User: What is the target, and where does the binder sit on it?

Target sequence: MLPKKIIAIDDDPICILITKKLLEKSGLIGEGVSFKSFNSPREGLTHLINELSFSKGEVILILDINMPELSGFDILNEIKSEFTDNLHVFMLTSSISMAHREMANEYKLIKGYFNKPLNKESIEILKTYLSK

Starting nanobody sequence: EVQLVESGGGLVQAGGSLGLSCSASGLVRRLNVMGWYRQAPGKQREFVARISPYGNTEYADTVKGRFTISRDNAKNTVYLQMNSLKPEDTAVYYCSSKSLRRQEYWGQGTLVTVSS

This is the structural model for those sequences.
């Protein structure tokens, strides 16, 4: 069984903490599934590329949209032509924007577009990608 | 299509050093993993080292501390510096390039012979 990874990139450390706690309480982080988070978009992108380069297991990316220096969409533009089928992206935003929702529809690798914080429905969706 | 050409192989005495290089040409993906594998006579091809597009490295246990992989992305070139060579390092060394979409390309190989 190949290991599975959840990577969160969000410049707000409180949002990262809440996300981690919700994933832990839901049992999504544990044996065979690791969690790593970054509040720097550039450091997060670098780690993501290294994980995709060497890992063969499933990767879940929980990605904030509005961040300084690099937005969530900027990060996706760096990899959208290079990604493999083992990357699944979930955008996580403080408020839903029609413009951002329309942009998200243009990315095949985006599997969900959620409001912060993760709720029961969002977590059940994440579980389906980790059960694979 | 990607073409990989290795160079730098040759005969070296045990304890010596040798540097290999591999140039990639053609439709080289910007985000690719480059690496080195080797095959000794009568043995299966084995992993030696690999390097991510952003410079993260992995090594086989048998070469850690002696071999160093590096890359120059502007030249699409990967290097393998081999120090403290042993007769057991004698092999044909193959360069590899793999995109994040898992398209994999191999060079023709360069022979390294380590004499005692």
């Amino acid at each position: 069984m190949l290991p599975k990874k959840i990577i969160a990139i969000d410049d707000d450390p409180i949002c990262i903490l809440i996300t981690k706690k919700l994933l832990e309480k839901s049992g999504l982080i544990g044996e065979g599934v690791s969690f790593k988070s970054f509040n720097s978009p550039r450091e997060g992108l670098t780690h993501l590329i290294n994980e995709l380069s060497f890992s063969k297991g499933e990767v879940i990316l929980i990605l904030d949209i509005n961040m300084p220096e690099l937005s969530g969409f900027d990060i996706l533009n760096e990899i959208k032509s290079e990604f493999t089928d083992n990357l699944h992206v979930f955008m996580l935003t403080s408020s839903i924007s029609m413009a951002h929702r329309e942009m998200a529809n243009e990315y095949k690798l985006i599997k969900g577009y959620f409001n912060k914080p993760l709720n029961k429905e969002s977590i059940e969706i994440l579980k389906t990608y980790l059960s694979k | 299509e990607v073409q990989l050409v290795e160079s730098g192989g040759g005969l070296v005495q045990a304890g010596g050093s040798l540097g290999l290089s591999c140039s990639a040409s053609g439709l080289v993906r910007r985000l690719n993993v480059m690496g080195w594998y080797r095959q000794a006579p009568g043995k299966q091809r084995e992993f030696v080292a690999r390097i991510s597009p952003y410079g993260n490295t992995e090594y086989a246990d048998t070469v850690k501390g002696r071999f160093t992989i590096s890359r120059d992305n502007a030249k699409n070139t990967v290097y393998l510096q081999m120090n403290s060579l042993k007769p057991e390092d004698t092999a044909v060394y193959y360069c590899s390039s793999k995109s994040l979409r898992r398209q994999e390309y191999w060079g023709q190989g360069t022979l390294v012979t380590v004499s005692s």

Expert: The target is a response regulator from Algoriphagus, possibly just one domain of it. The site is mostly helical, with Thr46, Ile49, Asn50, Leu52, Ser53 and Phe54 along one stretch and the acidic Glu78 and Glu82 along another. Numbering is sequential along each chain and follows no antibody scheme.

The nanobody's CDR2 covers much of the first stretch, its CDR1 arginines form salt bridges with the two glutamates, and its CDR3 Leu100 spans both stretches. All structures and binding effects here come from computed models of the complex, with nothing measured.

User: What does Y54T do?

Expert: It is predicted to strengthen binding and becomes the baseline, the design on which further swaps are made. In CDR2, Tyr54 rests against the target's Thr46 and Ile49. Threonine keeps both contacts and adds a hydrogen bond to target Asn50, while binder Leu31 now reaches Ile49. The smaller side chain may let the loops settle closer.

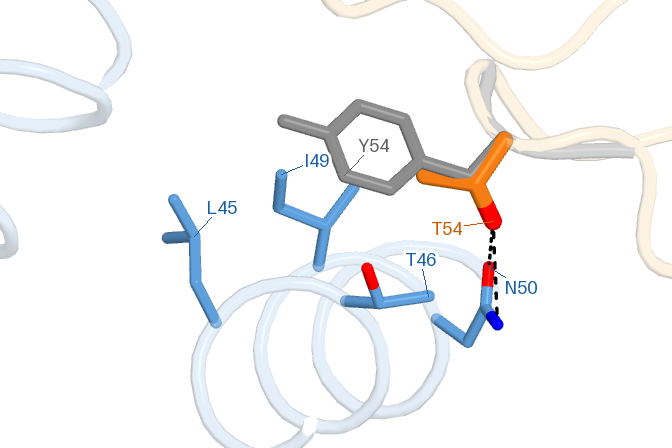
Y54T beside target Thr46, Ile49 and Asn50, with the old side chain in gray, the new one in orange and target residues in blue. Here and below, any dashes link polar atoms that lie close in one sampled model; the discussion ignores those that don't recur across predictions.

User: How does V33L fare?

Expert: The prediction is essentially unchanged, so valine stays. This CDR1 residue touches target Ser53 and Phe54, whereas leucine touches only Phe54. The extra carbon brings no evident benefit.

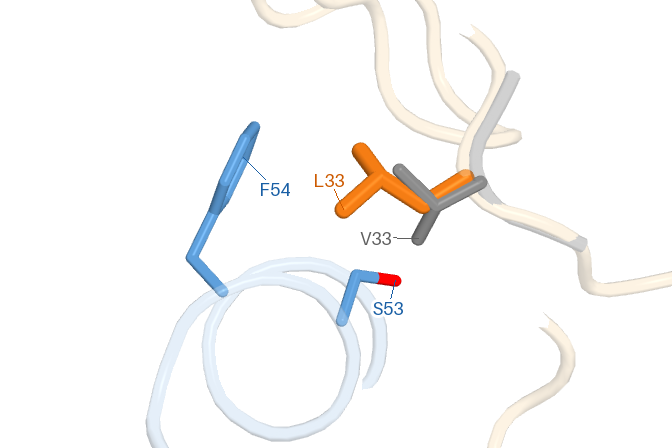
V33L beside target Ser53 and Phe54.

User: And N56A?

Expert: This variant comes out ahead in the prediction, and the baseline now carries Y54T+N56A. Asn56 in CDR2 lies against target Asn50 and Phe54. Alanine keeps only the Phe54 contact, and binder Arg50 gains a hydrogen bond to that residue's backbone. A methyl group seems sufficient beside the aromatic ring, and may leave its neighbors more room.

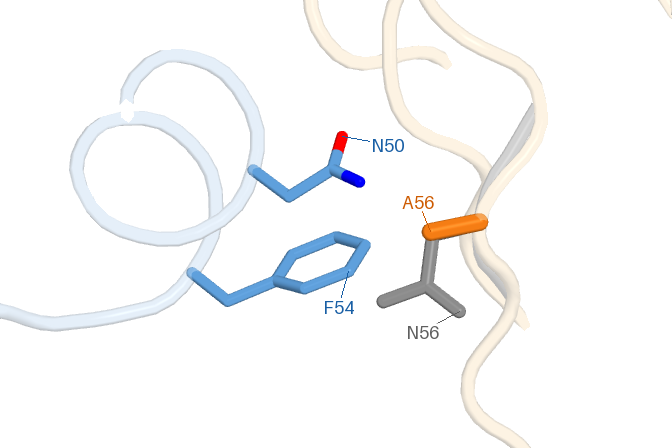
N56A with target Asn50 and Phe54.

User: What about L31G+L100W?

Expert: The pair is strongly disfavored by the calculation and is dropped. In the baseline, CDR1 Leu31 contacts target Ile49, Ile79 and Glu82, while CDR3 Leu100 contacts target Leu52, Ser53 and Glu82. The variant cannot be placed reliably, so its contacts are unknown. Glycine removes a nonpolar side chain and tryptophan adds considerable bulk, and either or both could be responsible.

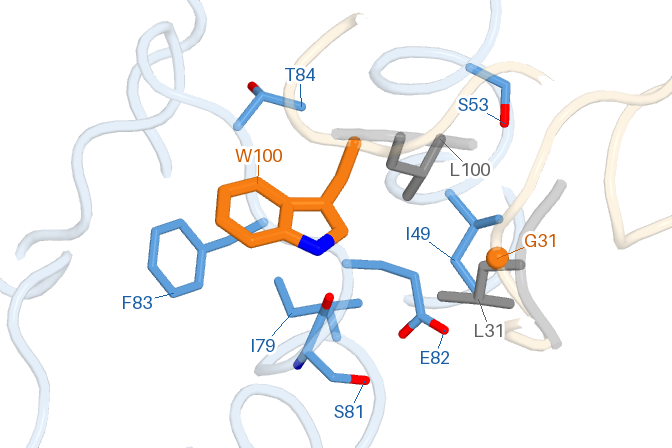
L31G+L100W with target residues including Ile49, Ser53, Ile79 and Glu82.

User: What happens with L31I?

Expert: It is expected to hurt, so leucine remains. Isoleucine meets the same target residues, Ile49, Ile79 and Glu82, but binder Leu100 loses touch with target Ser53. Branching closer to the backbone may alter the fit enough to disturb another loop, even though the side chain is just as hydrophobic.

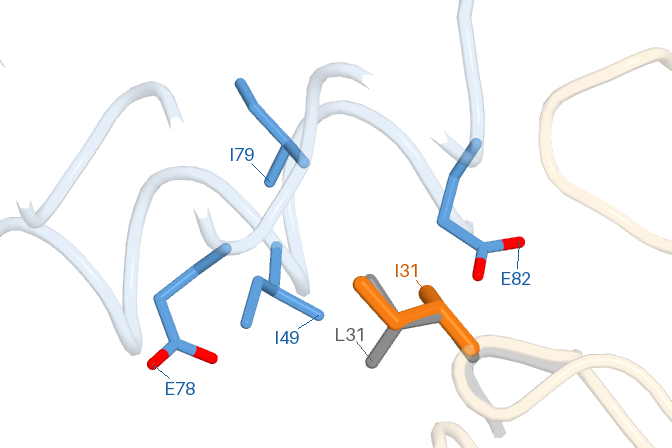
L31I among target Ile49, Glu78, Ile79 and Glu82.

User: And S99N?

Expert: It comes out level with the baseline and is not adopted. Neither serine nor asparagine at this CDR3 position makes a lasting contact with the target. Elsewhere, binder Val33 gains contact with target Phe54, and binder Arg29 stops resting against target Glu82, with no clear net effect.

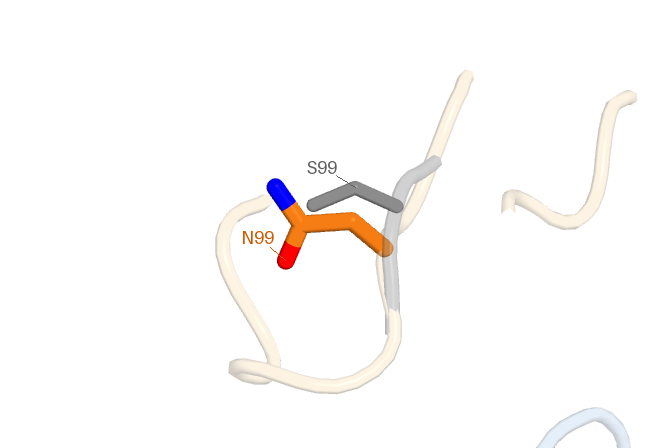
S99N, with no target residue near enough to be drawn.

User: How does T54I+A56S do?

Expert: This variant is predicted to bind much more weakly, and the baseline stands. Binder Ile54 touches target Thr46, Ile49 and Asn50 but cannot make threonine's hydrogen bond. Binder Ser56 bonds to Asn50 instead and still meets target Phe54. The contact between binder Leu31 and target Ile49 disappears, as does the bond from binder Arg50 to the Phe54 backbone. Both appeared with the earlier improvements, so their loss may matter, but neither swap can be blamed alone.

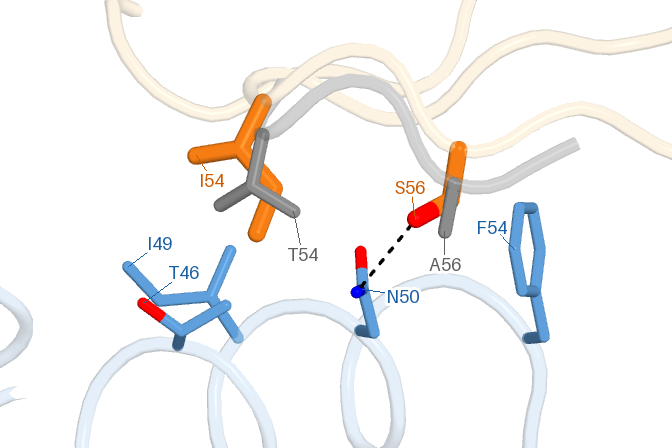
T54I+A56S beside target Thr46, Ile49, Asn50 and Phe54.

User: What about T54Y?

Expert: Restoring tyrosine is predicted to weaken binding, so threonine is kept. The ring still lies against target Thr46 and Ile49, but the hydrogen bond to target Asn50 is gone. The preference for threonine over tyrosine therefore holds with either asparagine or alanine at binder position 56.

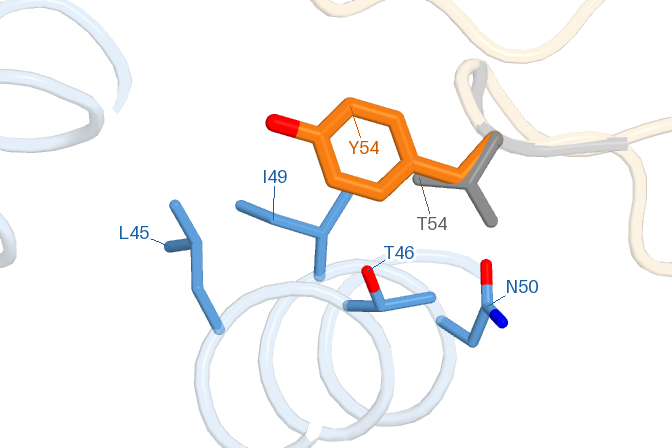
T54Y with target Leu45, Thr46, Ile49 and Asn50.

User: What does S52V do?

Expert: It falls far behind in the prediction and is discarded. Ser52 in CDR2 forms a hydrogen bond with target Asn50 and sits against target Phe54. With valine, the nanobody shifts, and this position meets target Thr46 and Ile49 instead.

Binder Thr54 picks up target Leu45 and a hydrogen bond to Thr46, and binder Val33 trades target Ser53 for Phe54. Meanwhile, binder Leu31 loses Ile49 and binder Arg50 loses its bond to the Phe54 backbone. The new contacts apparently do not make up for the arrangement that serine supports.

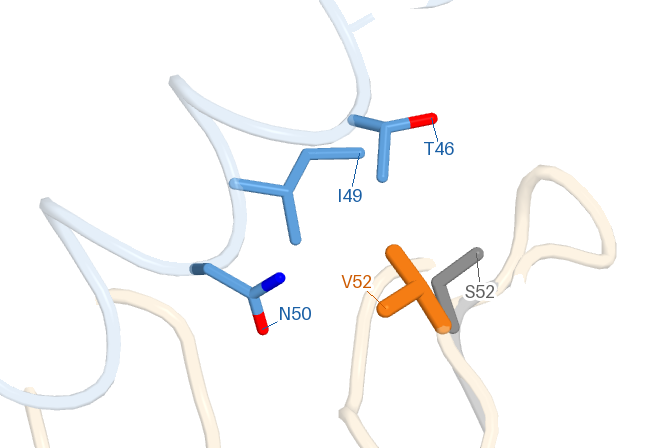
S52V near target Thr46, Ile49 and Asn50, with the old binder laid onto the new pose.

User: And L100R?

Expert: The calculation disfavors it heavily, so leucine stays. Arginine still touches target Glu82 and adds a hydrogen bond to the backbone of target Ser81, while binder Leu31 gains target Phe83. However, leucine's contacts with target Leu52 and Ser53 are lost. A positive charge can look attractive near a glutamate, but compact nonpolar packing seems more valuable here.

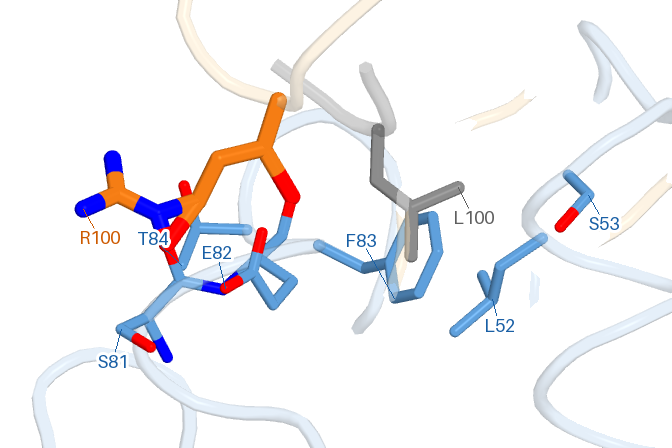
L100R with target residues including Leu52, Ser53, Ser81 and Glu82.

User: How about T54M?

Expert: Predicted binding is about the same, and the baseline keeps threonine. Methionine lies against target Thr46, Ile49 and Asn50 without the hydrogen bond. That bond is thus not essential, perhaps because a flexible chain can compensate by molding itself to the helix surface.

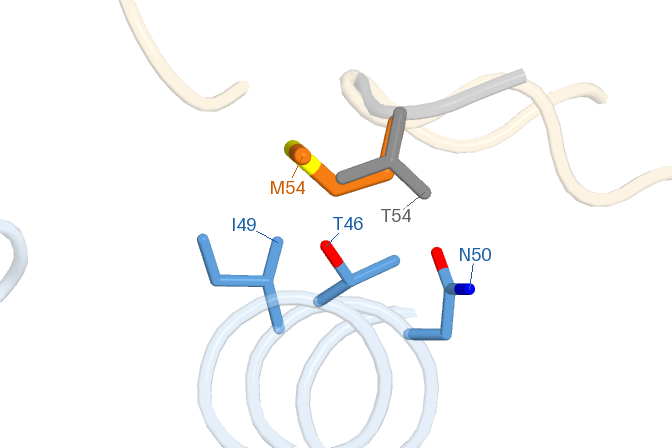
T54M beside target Thr46, Ile49 and Asn50.

User: What happens with V33Q+T54E?

Expert: Together they are expected to hurt a great deal, and neither is kept. In the baseline, binder Val33 touches target Ser53, and binder Thr54 meets target Thr46, Ile49 and Asn50. No dependable binding arrangement emerges for the variant. Burying a charge near Ile49 or a longer polar chain near Ser53 could be costly, but the effects cannot be separated.

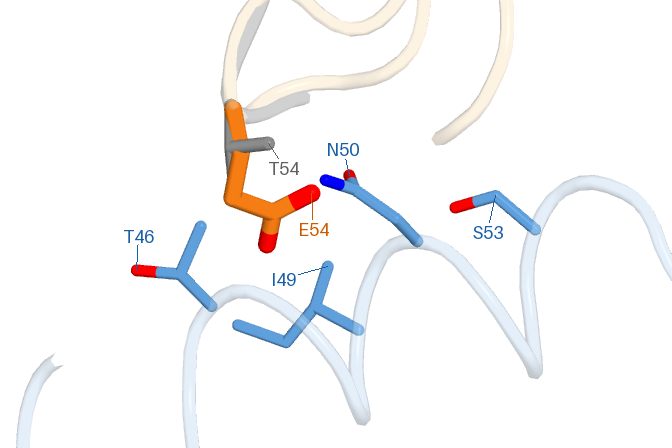
T54E near target Thr46, Ile49, Asn50 and Ser53, with the variant laid onto the earlier design's pose.

User: And E58H?

Expert: It comes out behind in the prediction, so glutamate remains. Glu58 in CDR2 leans on target Phe54, while histidine finds no stable contact, and binder Arg50 loses its bond to the Phe54 backbone. The glutamate may help position that arginine as well as touching the ring.

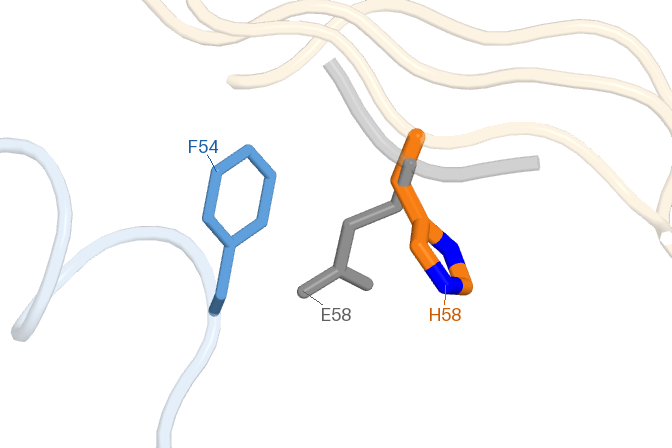
E58H beside target Phe54.

User: What does S52T do?

Expert: It is predicted to weaken binding sharply, and serine is retained. Threonine preserves the hydrogen bond to target Asn50 and presses against Asn50, Ser53 and Phe54. Yet Phe54 loses both its backbone bond from binder Arg50 and its contact with binder Glu58. Since valine also fares badly, the likely problem is too little room for a branched side chain, even one with a hydroxyl.

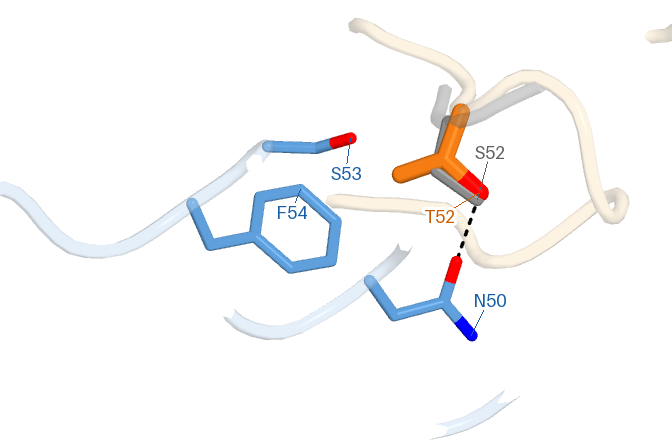
S52T with target Asn50, Ser53 and Phe54.

User: How does P53S+S99N do?

Expert: The pair is favored by the calculation and joins Y54T+N56A in the baseline. Binder Pro53 in CDR2 rests on target Ile49, which serine only grazes, and binder position 99 still has no lasting target contact. Binder Val33 gains target Phe54 and binder Arg101 gains target Phe83, although binder Arg50 loses its bond to the Phe54 backbone.

S99N alone is neutral, which points to P53S or to the combination. Replacing proline may let the loop relax, but the contacts at the swapped positions do not explain the gain.

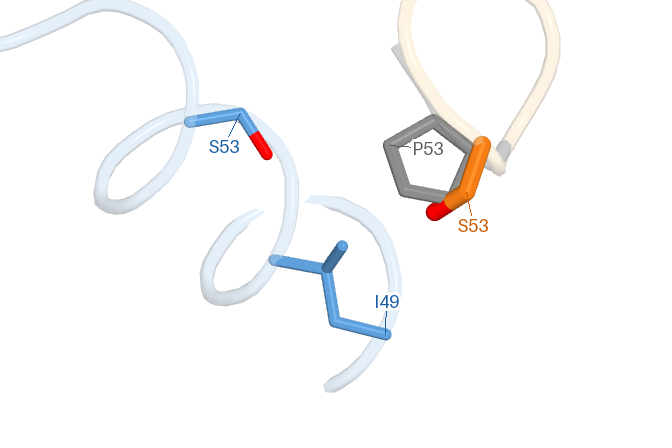
P53S beside the target's Ile49 and Ser53.

User: What about N32F?

Expert: This variant is predicted to bind far more weakly and is set aside. Asn32 in CDR1 has no steady partner on the target, and phenylalanine merely brushes target Ser53 and Glu82. Binder Arg29 loses a hydrogen bond to the target's Ser81 backbone, binder Leu31 loses Glu82, and binder Arg101 shifts its packing from target Phe83 to Glu82. The ring seems to unsettle its neighbors while adding little itself.

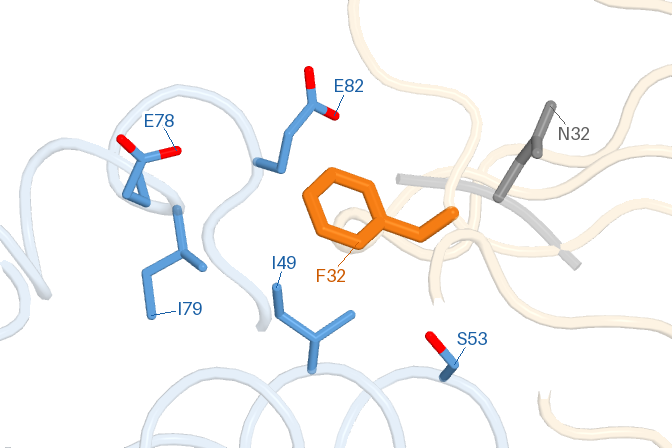
N32F with target Ile49, Ser53, Glu78, Ile79 and Glu82.

User: And K98I?

Expert: The calculation shows no real difference, so lysine stays. Lys98 in CDR3 sits near the target's Lys56, which is also positive. Isoleucine removes that pairing but makes no consistent contact of its own. Any repulsion may be small, as it often is between flexible charges in water.

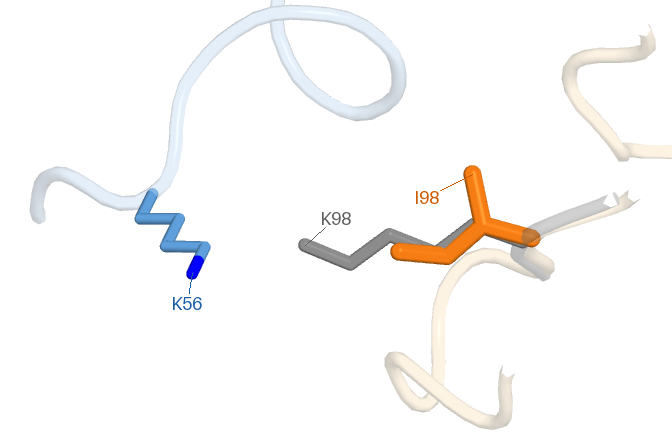
K98I near target Lys56.

User: Which design is best overall?

Expert: It is Y54T+N56A+P53S+S99N, which comes out far ahead of the starting nanobody in the prediction. Confidence in its modelled interface is moderate.

Final sequence: EVQLVESGGGLVQAGGSLGLSCSASGLVRRLNVMGWYRQAPGKQREFVARISSTGATEYADTVKGRFTISRDNAKNTVYLQMNSLKPEDTAVYYCSSKNLRRQEYWGQGTLVTVSS

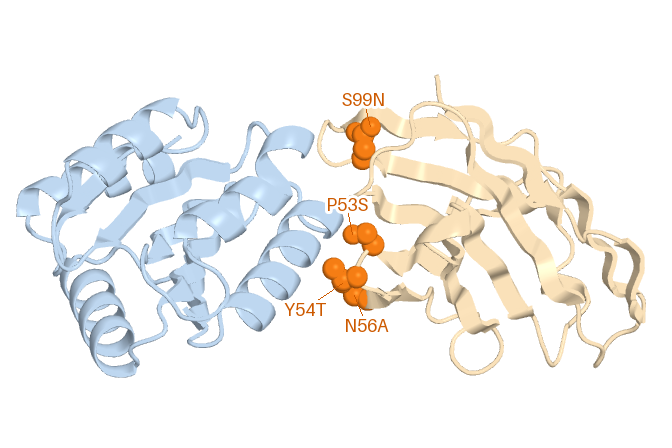
The whole final complex, with the target in pale blue, the binder in pale orange and side chains that differ from the start as orange spheres.

User: What does this target want from a binder?

Expert: The predictions favor a compact CDR2 against the target's Thr46 to Phe54 stretch. That means serine at binder position 52 to bond with target Asn50, alanine at 56 beside target Phe54, and threonine or methionine over tyrosine at 54. Binder Val33, Arg50 and Glu58 complete the surroundings of Phe54. Serine at binder position 53 is favored in combination with Asn99.

They also favor leucines at binder positions 31 and 100, bridging the two helical stretches. Binder Arg30 pairs with target Glu78, and binder Arg29 and Arg101 bond to the target backbone around Ser81, though no variant tests these arginines.

The swaps to avoid, by these predictions, are branching at binder position 52, isoleucine at 31, a bulky ring at 32, histidine at 58 and arginine at 100. Even a conservative swap that keeps its own contacts can be expected to hurt if it dislodges its neighbors.